# Shaping an antibody against a UPF0033 domain

How can one binding surface satisfy both oily and charged chemistry? This site on a UPF0033 domain-containing protein from an unclassified Asticcacaulis sets proline, methionine and isoleucine beside arginine, aspartate and loop backbone. An antibody Fv must cover the nonpolar patches without leaving polar groups buried and unpaired. All structures and binding changes here are computational predictions, not observations.

Target: MKPILSTTDLTPPGEFTVVDARGHRCPVPTLILRRHMEAAQAGQGVILYANDPMAQIDVPHFCNQNNFVLVSSEAKDEMWIFTVARAMG

Starting Fv: VH: QVQLVQSGAEVKKPGSSVKVSCKASGYTFTDYVINWVRQAPGQGLEWMGEILPLYDTTYYNEKFKAKATITADKSTSTAYMELSSLRSEDTAVYYCARPLDYYVTGMAYWGQGTTVTVSS VL: DIQMTQSPSSLSASVGDRVTITCRASQDIDDFLNWYQQKPGKAPKLLIYYASSLQSGVPSRFSGSGSGTDFTFTISSLQPEDIATYFCQQSYSLSQTFGGGTKVEIK

Computed backbone of the complex, before any changes:
């Protein structure tokens, strides 16, 4: 596992933490996603913003490899919004 | 094996345009971005932009956004870069390149380069 | 953009010498730093990724270290075939940037 970037304080929000990873080249958005997902409980997750086109491959691949649920993947204003959740069990 | 094969050298007049091709083989073309990198004579390397062929999504280095148009043709596994309004300072070798793998940042696979010479 | 300052711009060394090239980023890029070798008339060749991971088929005399802003590339024992220009490149930001290059020659 590569070292992850500077941590963001994980607050237990409702169900999802919003994380803006725009401006980063993959795999940086995926590493940020992993860090937050490691702290998430069942049914919790991350809403990830990214604008590297490669995120459209890397994020779904990451979810599949880690058995996370890719709830949605939306294109908006030349960026992508990925909603990723930890399975309910 | 992964190969990127580029179109041949071009000699162009100022004000014209050129379209460089990069034909990919040996992997699933739609799975990886294709990067474009330029190198002016005796100079270093500059990243120009990229395309993910699966969705035709691009991202450009702001310096080249008005100069370059990056496209891809999934049916021929070929990426293209068109340079418009050519000037003498656009004289350079232009490379296409692909990252090593999922999650890996380094550009491991390079085309042989296409020399574009702009002269009157 | 993240500026990559590479030094020296050129060097000459003898076969067998240890060669060290440095690269400094204008901001923290963690370990998202790659090193390339380019011989005249050829495309760059990836040697090292993630600051210190050696690409397949690259001789073990090549190594990299560092994280954050300061990075080092080392050839432990320079060989005649290592005459080339070496570039660092950050891939932390979406807009990737290269260092200015270091031309390595044999005395």
């Amino acid at each position: 596992m590569k070292p992850i970037l500077s941590t963001t304080d994980l607050t237990p929000p409702g169900e999802f933490t919003v994380v803006d990873a725009r401006g980063h080249r993959c795999p940086v958005p995926t590493l940020i996603l992993r860090r937050h997902m490691e702290a998430a409980q069942a049914g919790q997750g991350v809403i990830l913003y990214a604008n590297d086109p490669m995120a459209q491959i890397d994020v779904p691949h990451f979810c599949n490899q880690n058995n996370f649920v890719l709830v949605s993947s939306e294109a908006k204003d030349e960026m992508w919004i990925f909603t990723v959740a930890r399975a309910m069990g | 094996q992964v190969q990127l094969v580029q179109s041949g050298a071009e000699v162009k007049k100022p004000g014209s345009s050129v379209k460089v091709s990069c034909k990919a083989s040996g992997y699933t073309f739609t799975d990886y971005v294709i990067n474009w990198v330029r190198q002016a004579p005796g100079q270093g390397l500059e990243w120009m932009g990229e395309i993910l062929p699966l969705y035709d999504t691009t991202y450009y280095n702001e310096k080249f956004k008005a100069k370059a148009t990056i496209t891809a043709d999934k049916s021929t596994s070929t990426a293209y870069m068109e340079l418009s309004s050519l000037r003498s300072e656009d004289t350079a070798v232009y490379y296409c390149a692909r990252p090593l793998d999922y999650y890996v940042t380094g550009m491991a696979y390079w085309g042989q380069g296409t020399t574009v010479t702009v002269s009157s | 953009d993240i500026q990559m300052t590479q030094s020296p711009s050129s060097l000459s060394a003898s076969v067998g010498d240890r060669v060290t090239i440095t690269c400094r980023a204008s901001q923290d890029i963690d370990d998202f730093l790659n090193w390339y070798q380019q011989k005249p008339g050829k495309a760059p060749k990836l040697l090292i990724y993630y600051a210190s991971s050696l690409q397949s088929g690259v001789p073990s005399r090549f190594s990299g270290s560092g994280s954050g802003t300061d990075f080092t590339f080392t050839i432990s024992s320079l060989q005649p075939e290592d005459i080339a220009t070496y570039f660092c490149q950050q891939s932390y930001s979406l807009s990737q940037t290269f260092g200015g290059g270091t031309k390595v020659e044999i005395k």

Numbering is sequential along each chain. Antibody residues are marked VH or VL, and unmarked residues belong to the target. Each trial modifies the reference, the best design so far.

## VH Y32L + VH E50Y + VH L54G

VH E50 forms a salt bridge with R25, packs against P53 and sits near the like-charged D52. VH Y32 grazes M54, and VH L54 grazes I57. What follows from replacing all three?

The variant underperforms badly in silico, with no dependable binding pose. Losing the salt bridge is a plausible cause, but the mutations cannot be separated.

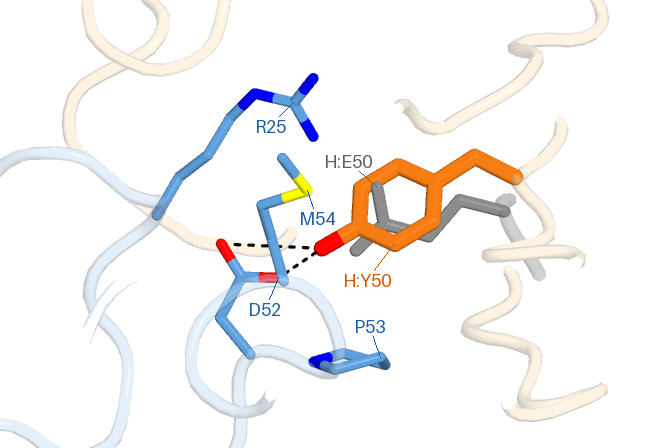
VH E50Y near R25, D52, P53 and M54, with the old side chain gray, the new one orange and target residues blue. In every panel, a dashed line is a polar contact in that particular model; the discussion ignores those that don't recur across predictions.

## VL Y92F

VL Y92 lies against H24 and V28 and makes a backbone hydrogen bond with R25. Does its hydroxyl matter?

Removing it is predicted to be tolerated, with no real gain, so the reference stays. Phenylalanine keeps the same contacts, suggesting that ring and backbone do the work.

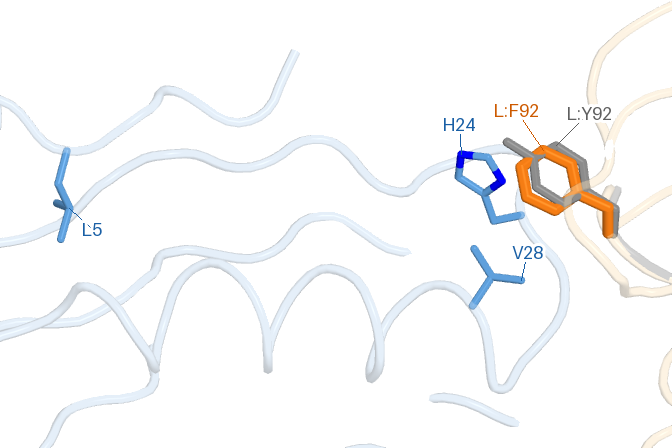
VL Y92F beside L5, H24 and V28.

## VH D31E + VH L52F + VL D30I

VH L52 nestles against P53, Q56 and I57. At the margins, VH D31 brushes M54 and I57, and VL D30 brushes P3. How do larger residues fare?

Predicted affinity is far lower, and the pose becomes uncertain. The well-packed VH 52 is a suspect, though any of the three could contribute.

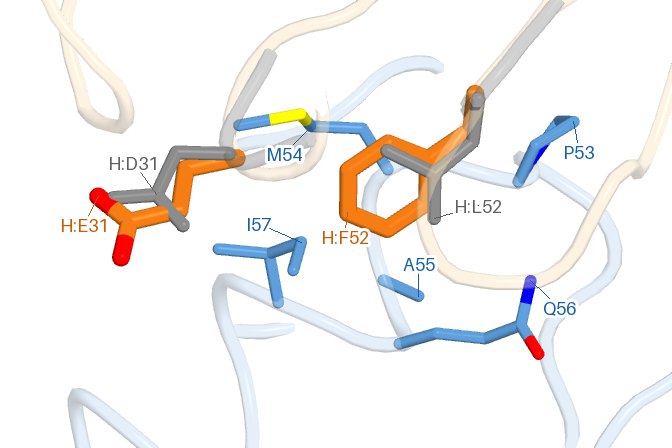
VH L52F and VH D31E, overlaid on the reference pose near P53, M54, Q56 and I57.

## VH L52F

What happens when only the leucine against P53, Q56 and I57 becomes phenylalanine?

This design is greatly inferior by the score and has no reliable pose. The rigid ring probably does not fit the leucine's space, which could suffice to explain the previous trial.

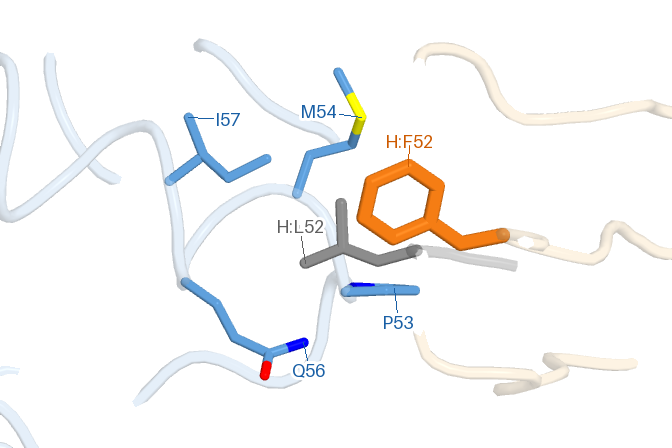
VH L52F facing P53, M54, Q56 and I57.

## VH L52F + VH Y102F + VL D31S

VH Y102 rests on I57 and H61, and VL D31 pairs with the charge of K2. Does changing them alter the response to VH L52F?

The combination is again predicted to be severely damaging, without a trustworthy pose. Since VH L52F does that alone, little is learned about its companions.

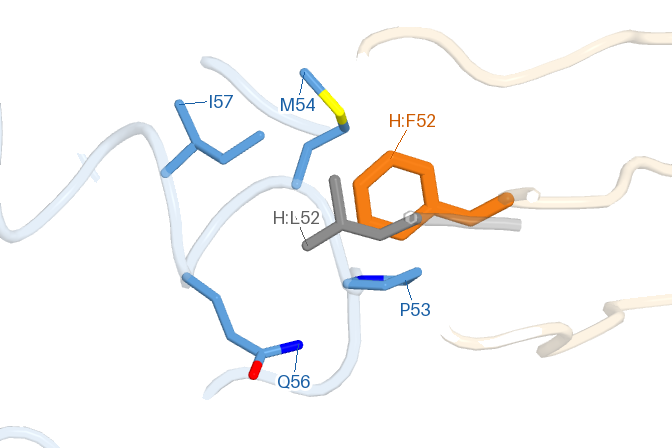
VH L52F among P53, M54, Q56 and I57.

## VH L54V + VH Y55W + VH T58H

In CDR-H2, VH Y55 leans on Q56, while VH L54 and VH T58 just reach I57 and P53, respectively. How does the loop take these replacements?

The variant is far inferior by the score, and its placement is unresolved. Tryptophan or histidine may crowd the loop, but neither is tested alone.

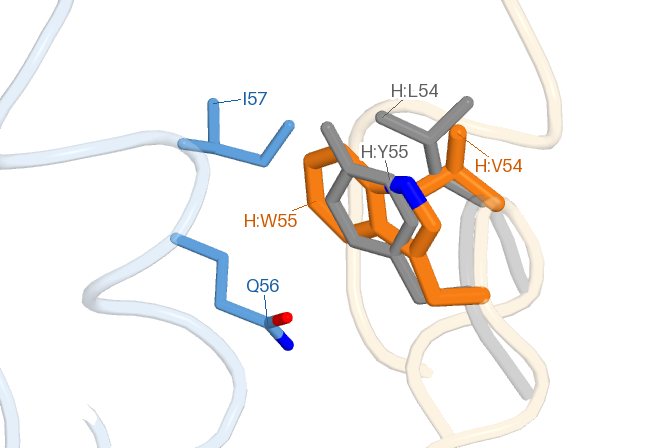
VH Y55W and VH L54V near Q56 and I57.

## VH V33T + VH Y55S + VL Y92F

VH V33 contacts M54, VH Y55 contacts Q56, and VL Y92 covers H24 and V28. What do two small polar residues and a phenylalanine do here?

This design outperforms the reference in silico and replaces it. VH T33 and VL F92 keep the earlier contacts, while VH S55 now hydrogen-bonds to Q56. VH T57 gains packing with P53 and VL L94 with H24, although VH Y103 loses its hydrogen bond to H61.

Serine may suit the glutamine's amide better than a bulky ring does. VL Y92F was neutral alone, which points toward the VH pair without singling out either mutation.

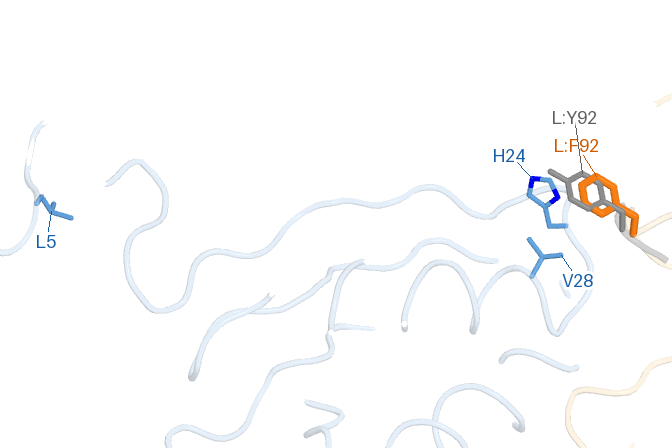
VL Y92F next to L5, H24 and V28.

## VH T57K

VH T57 touches P53 and hydrogen-bonds to Q56. What does a long, charged side chain offer?

Predicted affinity is lower. Lysine retains P53 and reaches W80 and the backbone of E78, but gives up the Q56 bond. A short threonine's bond is apparently worth more than these flexible contacts.

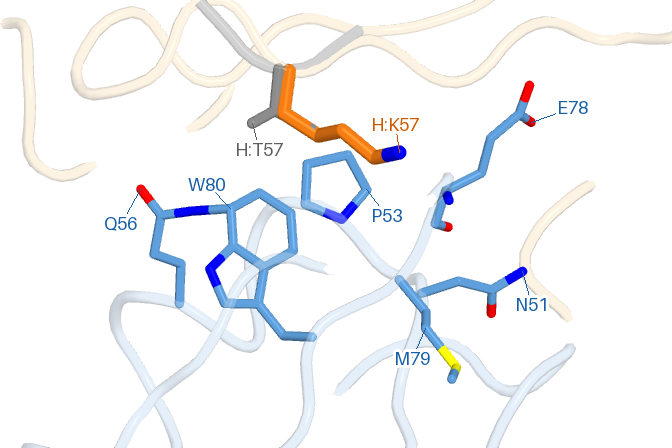
VH T57K with P53, Q56, E78 and W80.

## VH V104I

VH V104, in CDR-H3, has no lasting contact with the target. Does an extra carbon make a difference?

The mutation is predicted to be advantageous and joins the reference. Isoleucine makes no steady contact either, while the VL S93 backbone bond to R25 and VL L94 packing with H24 disappear. The contacts do not explain the gain; better packing within the antibody is one possibility.

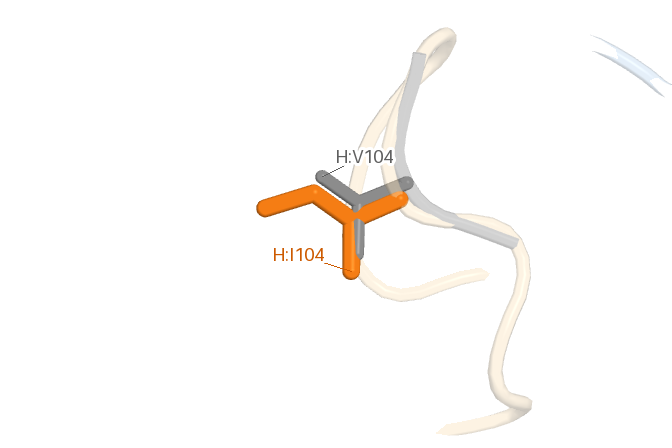
VH V104I, with no target residue close enough to draw.

## VH L54G + VH T57V + VH Y102P

VH Y102 now spans M54, I57, D58 and H61 and hydrogen-bonds to Q65. VH T57 meets P53 and Q56, and VH L54 skims I57. What is the effect of swapping these three?

Predicted affinity is much lower, with no credible pose. The changes remove a broad ring and hydrogen-bonding hydroxyls, and glycine and proline may also reshape the loops.

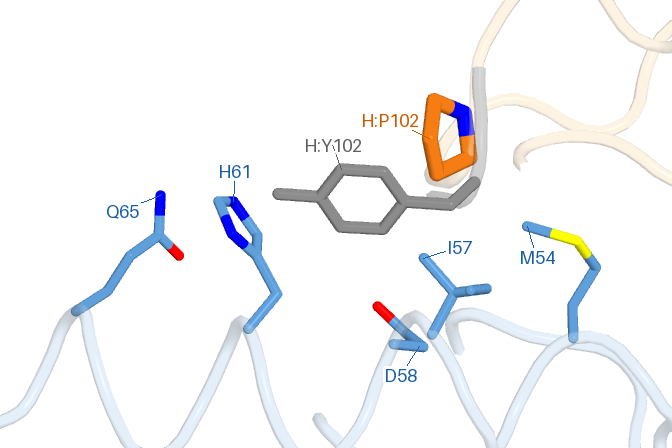
VH Y102P opposite M54, I57, D58, H61 and Q65.

## VH Y32I + VH T57L + VL L94N

VL L94 fits against G23, N51 and D52, with backbone bonds to G23 and R25. VH Y32 contacts M54, and VH T57 contacts P53 and Q56. How does this redistribution of polarity fare?

It underperforms heavily in silico, leaving the pose in doubt. Leucine cannot make threonine's bond to Q56, and asparagine may pack poorly, but the cause is not isolated.

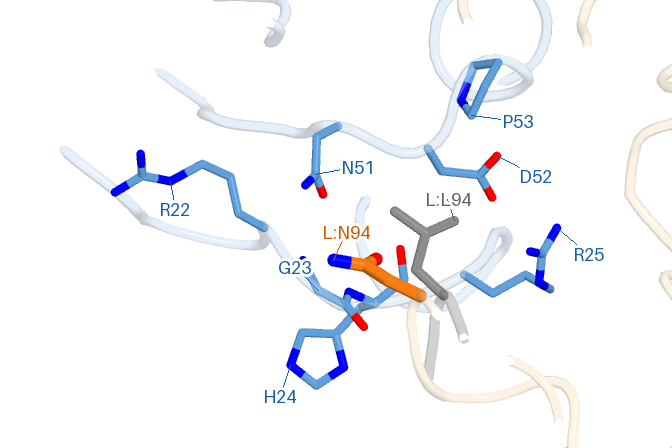
VL L94N, overlaid on the reference pose near G23, R25, N51 and D52.

## VL S93L

VL S93 only skirts G23, H24 and R25. What does leucine make of that position?

The design is about level by the score, and the reference stays. Leucine touches the same residues just as lightly, so this side chain probably contributes little.

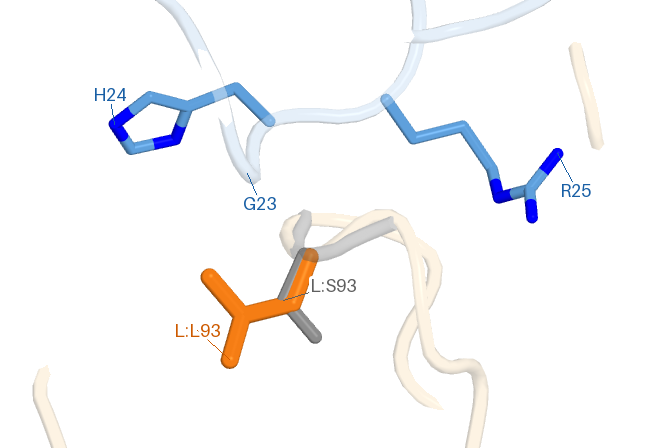
VL S93L alongside G23, H24 and R25.

## VH L52I + VH T57K + VL S93A

VH L52 and VH T57 both meet P53 and Q56, with the leucine also on I57. VL S93 lies at the edge of the R25 loop. What happens when they change together?

The set is predicted to be very damaging, and no firm pose emerges. Lysine alone cost less, so isoleucine's different branching may add a misfit, though this remains unproven.

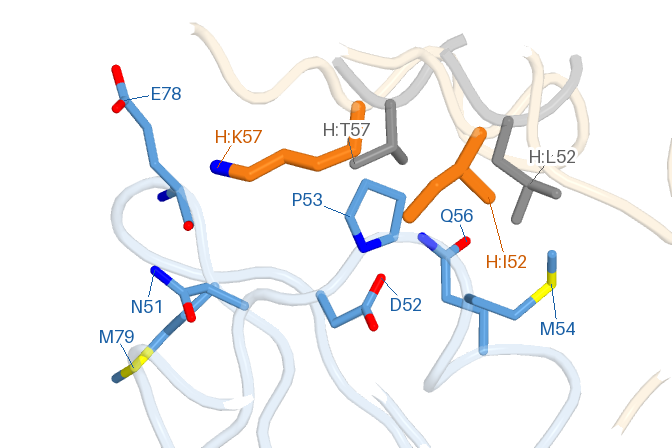
VH L52I and VH T57K, overlaid on the reference pose near P53, M54, Q56 and E78.

## VH S55F + VL F92I + VL L94M

VH S55 bonds to Q56, VL F92 covers H24 and V28, and VL L94 meets G23, N51 and D52. How does a different nonpolar set perform?

It is markedly inferior by the score, with no convincing pose. Losing serine's hydroxyl while reshaping the CDR-L3 packing may disturb both patches at once.

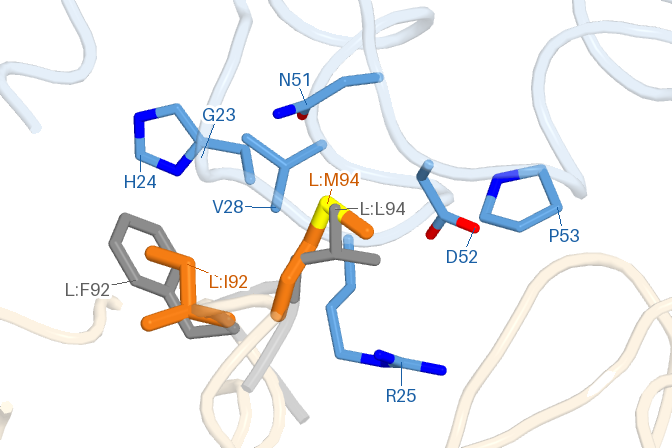
VL L94M and VL F92I around G23, H24, R25, V28, N51 and D52.

## VL F92S

VL F92 offers its ring to H24 and V28 and its backbone to R25. How does a small polar residue compare?

Serine underperforms in silico. The backbone bond survives, but the ring's packing goes, as do VL F32's contact with L31 and VH T105's bond to the C26 backbone. VL L94 regains H24. With tyrosine and phenylalanine equivalent, the ring appears to be what matters.

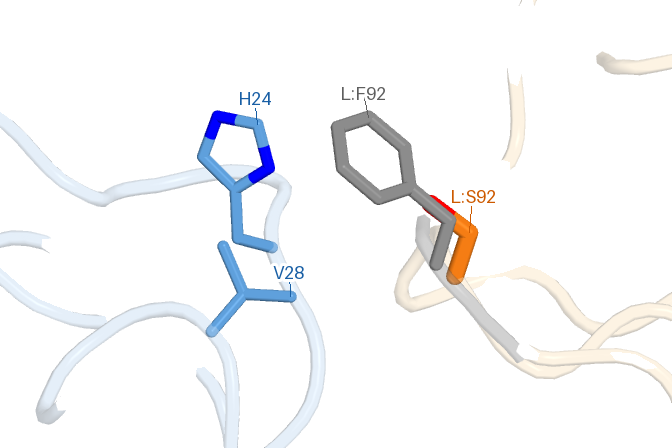
VL F92S beside H24 and V28.

## VH G106A

VH G106, in CDR-H3, makes no sustained target contact. What does a methyl group change?

Predicted affinity is higher, and this becomes the reference. Alanine has no steady contact itself, but VL Y50 now packs against P27. Restricting glycine's flexibility may steady the loop and its neighbours.

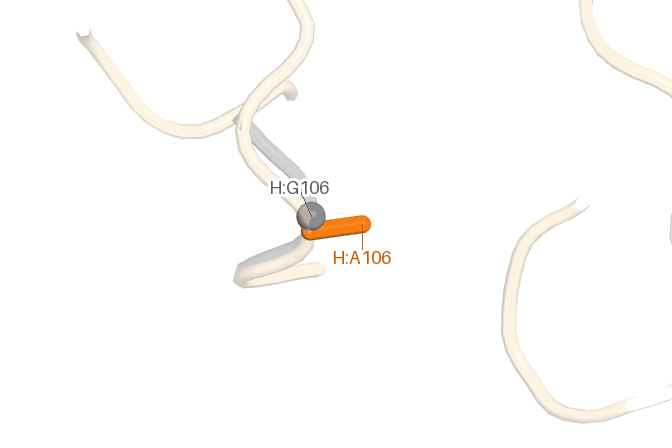
VH G106A, with no target residue within drawing range.

## What this target wants

The best design carries VH V33T + VH Y55S + VH V104I + VH G106A + VL Y92F. It far outperforms the start in silico, with a confidently modelled interface.

Final Fv: VH: QVQLVQSGAEVKKPGSSVKVSCKASGYTFTDYTINWVRQAPGQGLEWMGEILPLSDTTYYNEKFKAKATITADKSTSTAYMELSSLRSEDTAVYYCARPLDYYITAMAYWGQGTTVTVSS VL: DIQMTQSPSSLSASVGDRVTITCRASQDIDDFLNWYQQKPGKAPKLLIYYASSLQSGVPSRFSGSGSGTDFTFTISSLQPEDIATYFCQQSFSLSQTFGGGTKVEIK

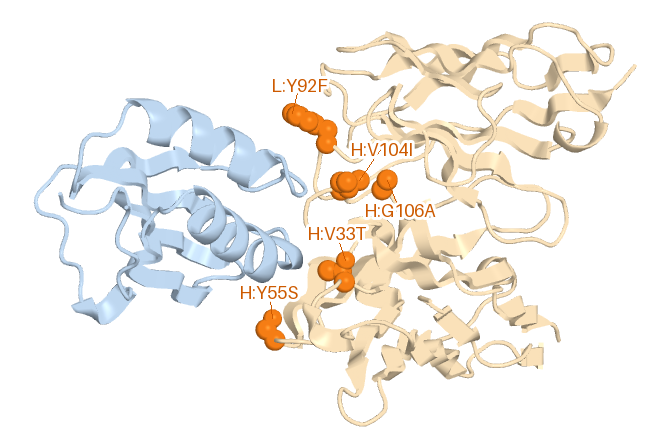
The final complex, with the target pale blue, the antibody pale orange and mutated side chains as orange spheres.

Around P53, Q56 and I57, the predictions favor leucine at VH 52 and small hydroxyl residues at VH 55 and VH 57, although serine at VH 55 was tested only in combination. Around H24 and V28, they favor an aromatic ring at VL 92. Within CDR-H3, they favor slightly larger nonpolar residues at VH 104 and VH 106, probably for indirect reasons.

The modelled interface also rests on VH E50's charge against R25, VH Y102's ring across M54 to H61, and VL L94 against the G23 loop. These changed only in groups, so their individual importance is less certain. The clearest predicted things to avoid are phenylalanine at VH 52, lysine at VH 57 and loss of the ring at VL 92.